Researcher: What surface does this antibody Fv cover on its target, a gliding motility-associated C-terminal domain-containing protein from Bacteroidota?

Target: MPNAFSPNGDGLNDIFRIPPDVAVILQEFAVYDRSGTKIFSTNNPEIGWDGTYKGSPKPLGTYIYILRGIVENKPVQLKETFYLVR

Starting design: VH: QVQLQQSGDDLVKPGASVKLSCKASGYTFTEDFMDWIKQRPGQGLEWIGRIYPEDGGTYYNEIFKGKATLTVDISSSTAYIQLSSLSSEDSAVYFCARNSDTSFYIAYWGQGTSVTVSS VL: DIQMTQSPASLSASVGETVTITCRTSGDIDNELAWYQQKQGKSPQLLVYNADNLADGVPSRFSGSGSVTQYTLKISSLQPEDFGNYYCQHVFQIPATFGGGTKVEIK

This is the structural model for those sequences.
């Protein structure tokens, strides 16, 4: 996973996503803000977070993602930070 | 292994303040929230709030704003809760608690600190 | 704020019985629900996370289910060590509130 993205509408790094060349059976890919509120969730590995919550852009700074699933026949559960820039 | 070692029980007078500590070991202190939870004798659990040690950011249950103040000391891997203007309703066990390594569900609890407010 | 309504507040059951505890939420919590067990004088311990996943070391007689606003903890074939207090908690947003608790007692 990348550790930053820039959802500013320029077509570059506007989506925080699982890299498309990673084969995954996705159980959950979720993003939380710094308060611990879940602001994005998907079970589709082709869908990523656009930096918004309920239609409003989230502030820049540190966010947390959780990834649960199977990668190359191994169970994976990750909780990591990443940074939103604009 | 993750351990949360809380300070010893306190007997305090009404109107005073008390500061409780929670020393963390076995993980990187700055990487996860520390939650604080209140339990009055014979009653259920109340979520007080959480602190993110990396930047000191705090998030409170509204009913504890003005009552509880959460802080950390990163150099000693210690979280604190200060309770002000103590009354009998503040007599309780206070737990510090940390999320699991892979989720936001609480997997690690301190042993609890009992605060008794006497007249 | 999301309110958590846990029922029943107490129940009595015999060893070997199956019991069910319910937690209702005032809004959709996207399965961000946990169940905890607390024995007298002890810290709570995580039983179930993500509504239906058992925490490590928890016996298979415990199971969680539910979605959206209604969640259930089921304890099949009660054992003597299962008596105590049970709490639900959502972790969907702050405040990460707990249910009121259910005391499970020996009949």
């Amino acid at each position: 996973m990348p550790n930053a993205f820039s959802p500013n509408g320029d077509g570059l790094n506007d989506i925080f996503r699982i890299p498309p060349d990673v084969a995954v059976i996705l159980q959950e890919f979720a993003v939380y803000d710094r308060s611990g509120t879940k602001i994005f969730s998907t079970n589709n590995p082709e869908i990523g977070w656009d930096g918004t919550y309920k239609g409003s852009p989230k502030p820049l700074g540190t966010y947390i993602y959780i990834l649960r699933g199977i990668v190359e026949n191994k169970p994976v559960q990750l909780k990591e930070t990443f940074y939103l820039v604009r | 292994q993750v351990q949360l070692q809380q300070s010893g029980d306190d007997l305090v007078k009404p109107g005073a303040s008390v500061k409780l500590s929670c020393k963390a070991s076995g993980y990187t202190f700055t990487e996860d929230f520390m939650d604080w939870i209140k339990q009055r004798p014979g009653q259920g659990l109340e979520w007080i709030g959480r602190i993110y040690p990396e930047d000191g950011g705090t998030y409170y249950n509204e009913i504890f704003k003005g009552k509880a103040t959460l802080t950390v000391d990163i150099s000693s891997s210690t979280a604190y809760i200060q309770l002000s203007s103590l009354s009998s309703e503040d007599s309780a066990v206070y737990f510090c608690a940390r999320n699991s390594d892979t989720s936001f569900y609480i997997a690690y609890w301190g042993q609890g600190t009992s605060v008794t407010v006497s007249s | 704020d999301i309110q958590m309504t846990q029922s029943p507040a107490s129940l009595s059951a015999s060893v070997g019985e199956t019991v069910t505890i319910t937690c209702r939420t005032s809004g959709d919590i996207d399965n961000e629900l946990a169940w905890y067990q607390q024995k007298q004088g002890k810290s709570p311990q995580l039983l179930v996370y993500n509504a239906d996943n058992l925490a490590d070391g928890v016996p298979s007689r415990f199971s969680g289910s539910g979605s959206v606003t209604q969640y259930t903890l089921k304890i099949s074939s009660l054992q003597p060590e299962d008596f105590g207090n049970y709490y639900c908690q959502h972790v969907f947003q702050i405040p990460a509130t707990f249910g009121g608790g259910t005391k499970v007692e020996i009949k």

Modeller: It covers the target's R34 to K38 loop and neighbouring strands, where Y32, I64 and I66 offer hydrophobic surface among polar residues such as Q77 and K79. Every structure and outcome here is computed rather than measured. Numbering is sequential along each chain. Binder residues are marked heavy or light, and unmarked residues are the target's. Each candidate is compared with the parent, the best design so far.

Researcher: If we introduce heavy Y59->D, heavy S103->V and light E32->L, should we expect improvement?

Modeller: No, expect a steep decline. The candidate cannot be placed reliably, so its contacts are unknown. In the parent, light E32 hydrogen-bonds to Y32 and forms a salt bridge with K38, neither possible for a leucine side chain. Heavy Y59 lies against R34 and S35, and the heavy S103 backbone bonds to K79. Any of the mutations could be responsible.

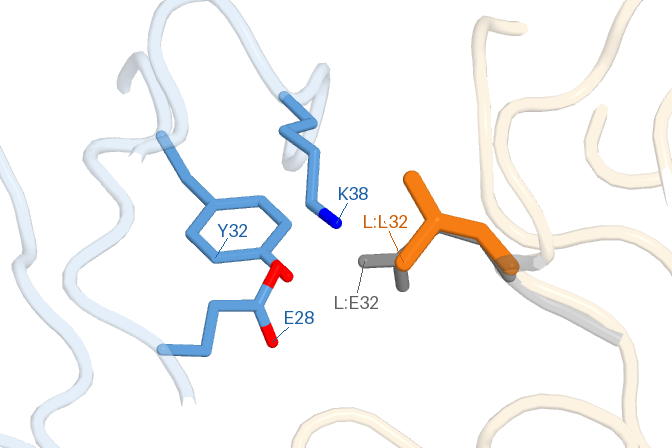
Light E32->L overlaid on the parent's pose near E28, Y32 and K38, with the old side chain gray, the new orange and target residues blue. The close-ups each come from a single predicted structure, whose polar contacts are dashed; the discussion ignores those that don't recur across predictions.

Researcher: Tell me whether light E32->D with light Q93->L gains or loses predicted affinity.

Modeller: It loses heavily, again with no dependable binding arrangement. Aspartate keeps the charge but is shorter, so it may fail to reach Y32 and K38 together. Leucine also removes the polar amide of light Q93, which rests against T37.

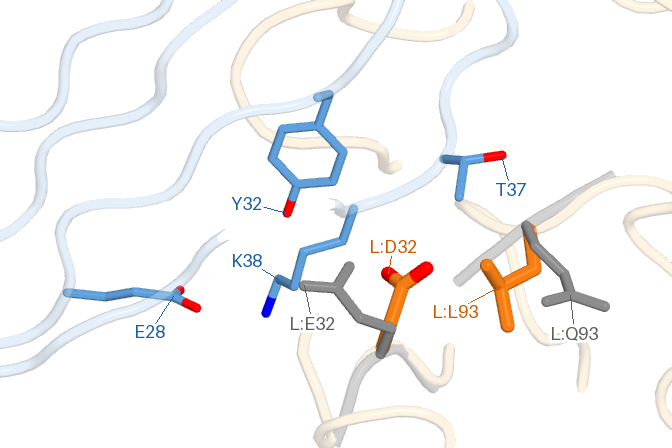
Light E32->D and Q93->L overlaid on the parent's pose near E28, Y32, T37 and K38.

Researcher: Evaluate the effect of heavy N99->Q, heavy F104->M and light I94->V.

Modeller: Predicted affinity increases, and this becomes the parent. Heavy N99 only grazes K79, whereas the longer glutamine hydrogen-bonds to it. Heavy M104 keeps Y32 and picks up G36, giving up the ring's contacts with I64, I66 and K79, while heavy F33 now reaches I64. Light V94 still meets S35. Extra reach and a more flexible hydrophobic side chain may both help.

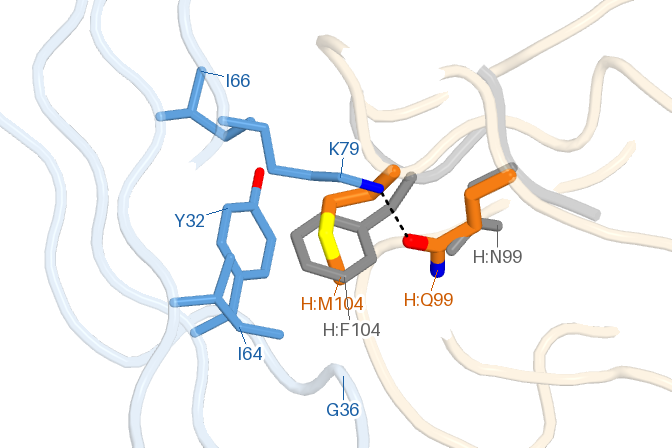
Heavy F104->M and N99->Q with Y32, G36, I64, I66 and K79.

Researcher: Could heavy T102->I with light Y49->P give a tighter hold?

Modeller: No, the modelled hold stays similar, and the parent stays. Isoleucine loses threonine's side-chain hydrogen bond to Q77 but keeps the backbone bond and the packing, suggesting the hydroxyl is dispensable. Framework residue light Y49 only brushes Q77, so little contact is lost when proline makes none that lasts.

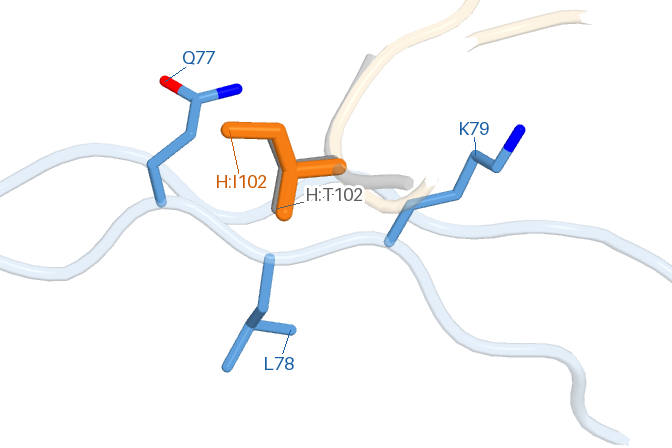
Heavy T102->I beside Q77, L78 and K79.

Researcher: Should I expect heavy Q99->D, D101->N and T102->S to boost binding?

Modeller: No, expect a large decline. Heavy D99 turns the K79 hydrogen bond into a salt bridge, and heavy N101 remains marginal there. Heavy S102 keeps its side-chain contacts with Q77 but loses the backbone bond. Heavy M104 trades G36 for I66, and heavy E54 pairs with R34. These contacts hardly explain such a fall, and new salt bridges evidently guarantee nothing.

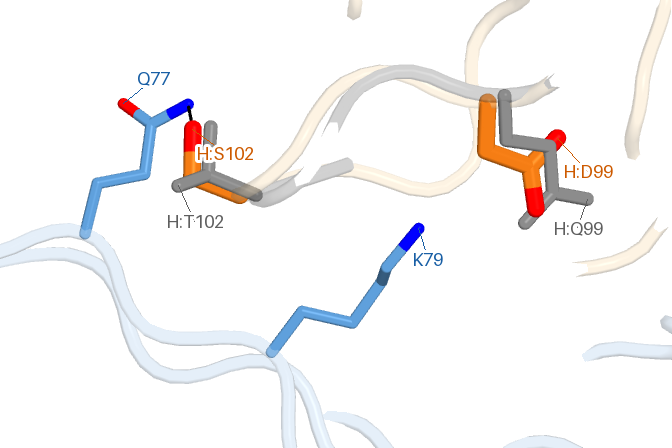
Heavy T102->S and Q99->D with Q77 and K79.

Researcher: Does heavy S103->G with light Y49->N weaken or strengthen binding?

Modeller: It strengthens predicted binding, and both mutations carry forward. Glycine keeps the backbone bond to K79, while light N49 drops the faint Q77 contact. Heavy M104 gains I66, and heavy T102 loses hydrogen bonding to Q77. Glycine may let CDR-H3 settle closer to the hydrophobic patch, though its effect is not isolated.

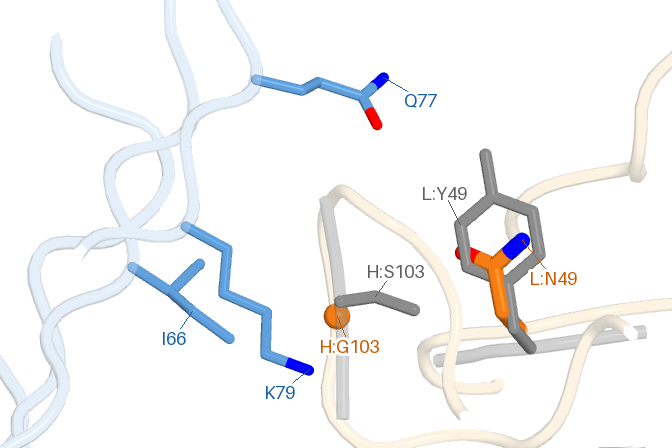
Heavy S103->G and light Y49->N with I66, Q77 and K79.

Researcher: With heavy G103->A and light F92->Y, should we expect improvement?

Modeller: No, expect a decline. Heavy A103 retains the backbone bond to K79, and light Y92 bonds backbone to backbone with K38 and lies against it, as phenylalanine does. The contacts offer no explanation. Alanine's methyl group might restrict a loop shape that glycine allows.

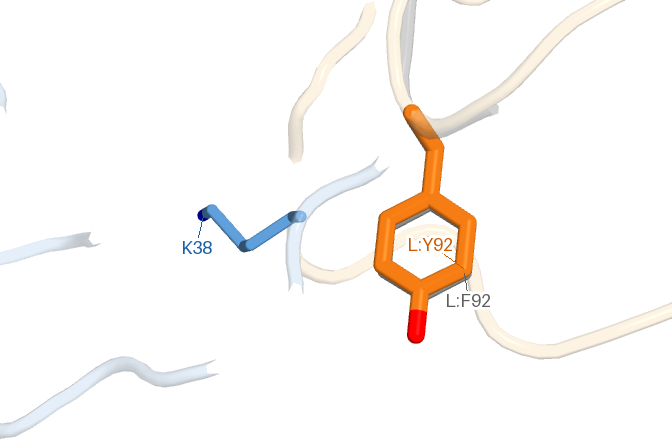
Light F92->Y beside K38.

Researcher: Does heavy T102->I with light Q93->R gain or lose affinity?

Modeller: Neither; predicted affinity is essentially unchanged, so the parent stands. Isoleucine rests against Q77 as threonine does, arginine takes over glutamine's contact with T37, and heavy F33 adds G36. Both mutated positions seem to supply simple contact that different side chains can provide.

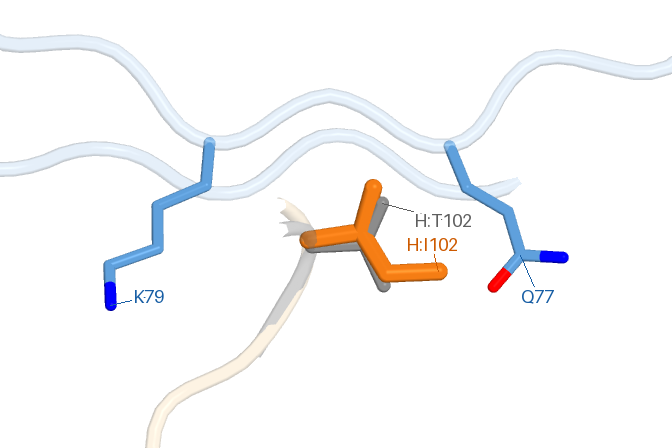
Heavy T102->I with Q77 and K79.

Researcher: Evaluate heavy Y59->F together with light F92->R.

Modeller: There is no discernible effect on computed affinity, and neither is kept. Heavy F59 still covers R34 and S35, so the hydroxyl appears unnecessary. Light R92 preserves the K38 contacts and adds a side-chain bond to that residue's backbone, and heavy F33 again reaches G36, all without net benefit.

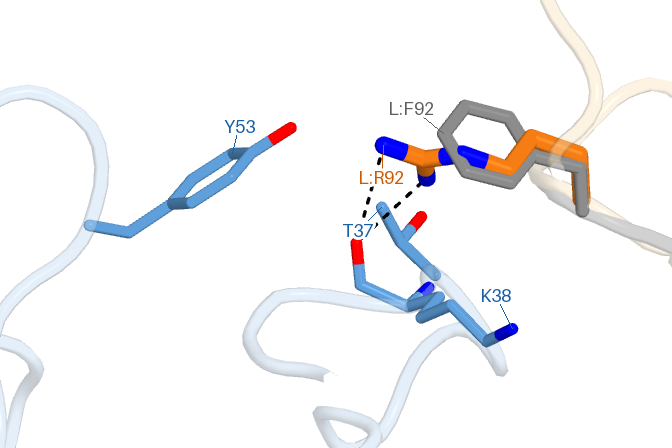
Light F92->R near the target's T37, K38 and Y53.

Researcher: Could heavy M104->F with light D30->I tighten the hold?

Modeller: No, the predicted hold is looser. Phenylalanine keeps methionine's contacts with Y32, G36, I64 and I66 and adds K79. Light I30 removes a like-charge pairing with E28, but sacrifices aspartate's salt bridge to K38 and hydrogen bond to S41. Heavy Y52 also leaves R34. The lost polar contacts, the stiffer ring or both could be the cost.

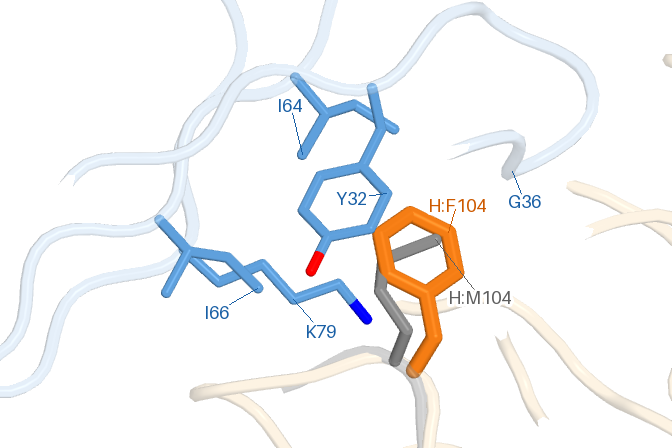
Heavy M104->F among Y32, G36, I64, I66 and K79.

Researcher: Should I expect a boost from heavy Y105->V, light N50->K and light V94->L?

Modeller: No, expect a decline. Light N50 simply lies against R68. Lysine adds a salt bridge to E28 and a hydrogen bond to Y32, but brings positive charge close to K38 and R68, which may outweigh them. Light L94 keeps S35, and light N53 gains a bond to Q77. Neither residue at heavy 105 holds the target steadily, so any effect there is probably indirect.

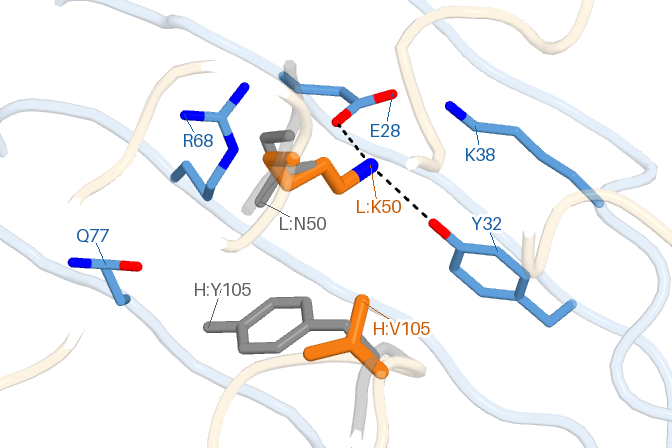
Light N50->K and heavy Y105->V with E28, Y32, K38, R68 and Q77.

Researcher: Do heavy G103->R, M104->A and Y105->F weaken or strengthen binding?

Modeller: They weaken predicted binding greatly. Heavy R103 loses the K79 backbone bond and, although it bonds to Q77, presses against the similarly charged R68. Heavy A104 retains only Y32, leaving G36, I64 and I66. Heavy F105 stays clear of the target, and heavy F33 picks up G36. Repulsion and an underfilled hydrophobic patch are both plausible causes.

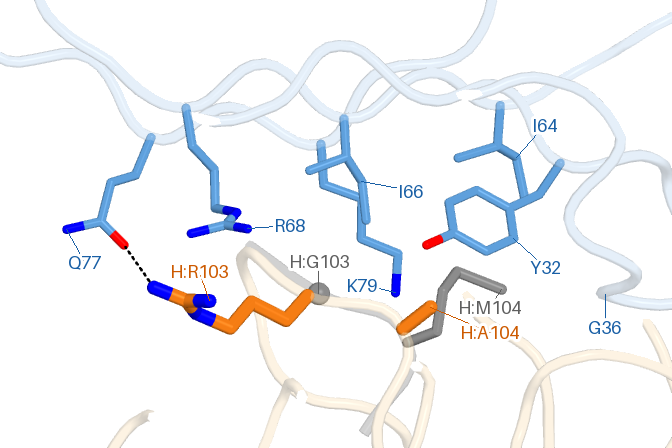
Heavy M104->A and G103->R with Y32, G36, I64, I66, R68, Q77 and K79.

Researcher: If we introduce heavy F33->L, heavy T102->S and light F92->L, should we expect improvement?

Modeller: No, expect no meaningful change, so the parent remains. Heavy F33 sits against R34 and I64, whereas leucine only skims R34 to G36. Heavy S102 keeps Q77 and light L92 keeps K38. Heavy D32 loses its K79 salt bridge and light D30 its packing against K38, while heavy Y105 gains a bond to Q77. Neither phenylalanine ring appears essential.

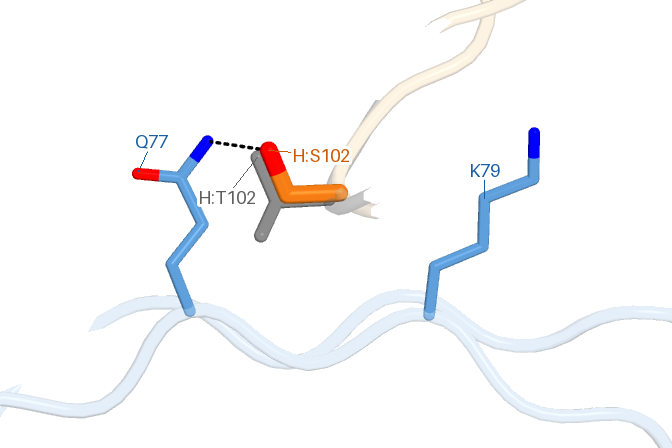
Heavy T102->S with Q77 and K79.

Researcher: Tell me whether heavy F33->H with light F92->Y gains or loses affinity.

Modeller: It gains predicted affinity and becomes the parent. Histidine replaces nonpolar contact with R34 and I64 by a hydrogen bond to the R34 backbone, which suits a polar ring. Light Y92 keeps the same K38 contacts. Histidine is the likelier contributor, since the tyrosine also appears in a weaker candidate, but neither is tested alone.

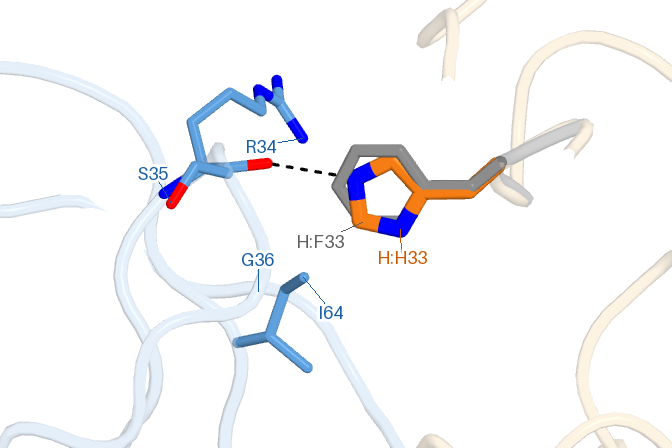
Heavy F33->H near R34, S35, G36 and I64.

Researcher: Evaluate the effect of heavy Y59->D with light V91->G.

Modeller: Predicted affinity decreases. Aspartate keeps S35 but exchanges the ring's packing against R34 for a salt bridge. Heavy D55 already pairs with that arginine, so a flat ring may serve better than another acid. Light 91 stays at the fringe of G36, though glycine could loosen its loop.

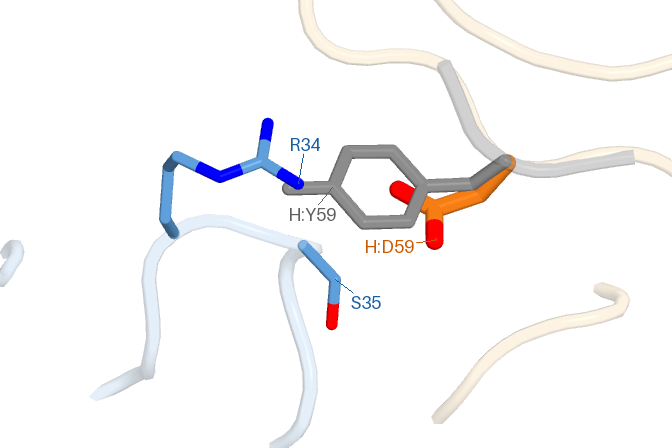
Heavy Y59->D beside R34 and S35.

Researcher: Could heavy S100->G with heavy G103->R give a tighter hold?

Modeller: No, the modelled hold is looser. Both positions keep their backbone bonds to K79, but arginine again approaches R68, and heavy M104 loses I66. That fits a preference for minimal bulk at heavy 103, although extra flexibility at heavy 100 may contribute.

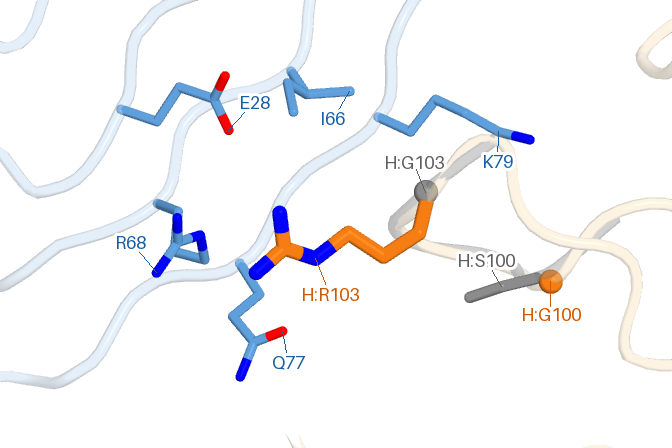
Heavy G103->R and S100->G with E28, I66, R68, Q77 and K79.

Researcher: Should I expect heavy M104->Y with light V94->N to boost binding?

Modeller: No, expect a severe decline, with no trustworthy placement on the target. Tyrosine would bring a rigid ring and a hydroxyl where methionine nestles among Y32, G36, I64 and I66. Asparagine would make the contact with S35 polar. Either could disrupt the fit.

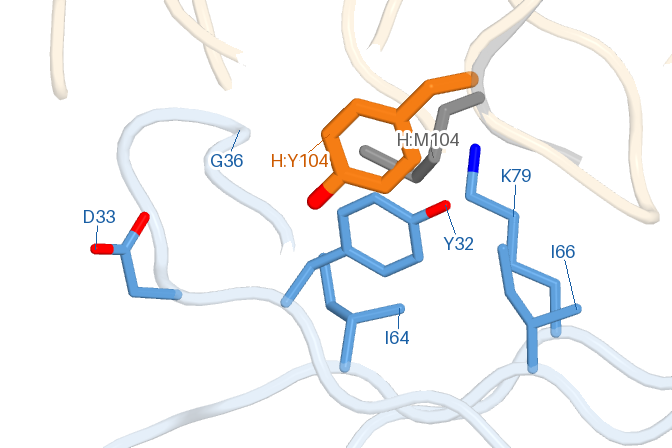
Heavy M104->Y with Y32, D33, G36, I64, I66 and K79.

Researcher: Which design comes out best overall?

Modeller: The current parent, with heavy F33->H, N99->Q, S103->G and F104->M, and light Y49->N, F92->Y and I94->V. It is predicted to bind far better than the start, with moderate confidence in its interface.

Final design: VH: QVQLQQSGDDLVKPGASVKLSCKASGYTFTEDHMDWIKQRPGQGLEWIGRIYPEDGGTYYNEIFKGKATLTVDISSSTAYIQLSSLSSEDSAVYFCARQSDTGMYIAYWGQGTSVTVSS VL: DIQMTQSPASLSASVGETVTITCRTSGDIDNELAWYQQKQGKSPQLLVNNADNLADGVPSRFSGSGSVTQYTLKISSLQPEDFGNYYCQHVYQVPATFGGGTKVEIK

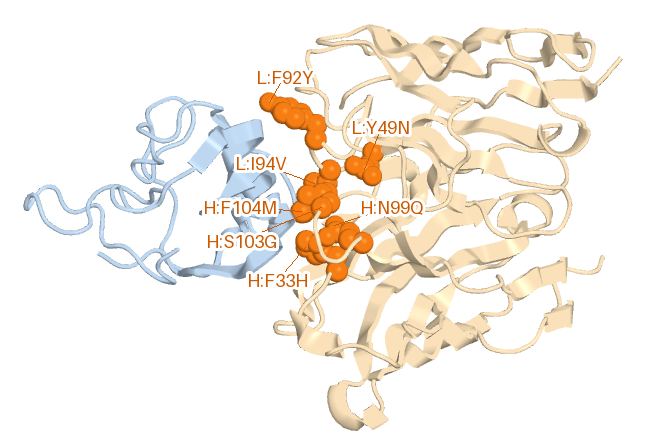
The final complex, with the target pale blue, the binder pale orange and side chains that differ from the start as orange spheres.

Researcher: What does this target want from a binder?

Modeller: Because mutations come in groups, individual preferences are inferences. The predictions favor flexible, hydrophobic methionine at heavy 104 over Y32, G36, I64 and I66, with glycine beside it at heavy 103. K79 is held by heavy D32, glutamine at heavy 99, and the backbones of heavy 100 and 103.

Along the target's loop, they favor a hydrogen-bonding histidine at heavy 33, an aromatic ring at heavy 59 and a small hydrophobic residue at light 94. Heavy E54 and D55 pair with R34, and heavy R50 bonds to the S35 backbone. K38 suits the acids light D30 and E32, despite nearby E28. Heavy 102 and light 92 tolerate varied side chains.

The predictions argue against positive charge near R68, bulk at heavy 103, alanine or tyrosine at heavy 104, shortening or neutralizing light E32, and trading the ring at heavy 59 for another salt bridge.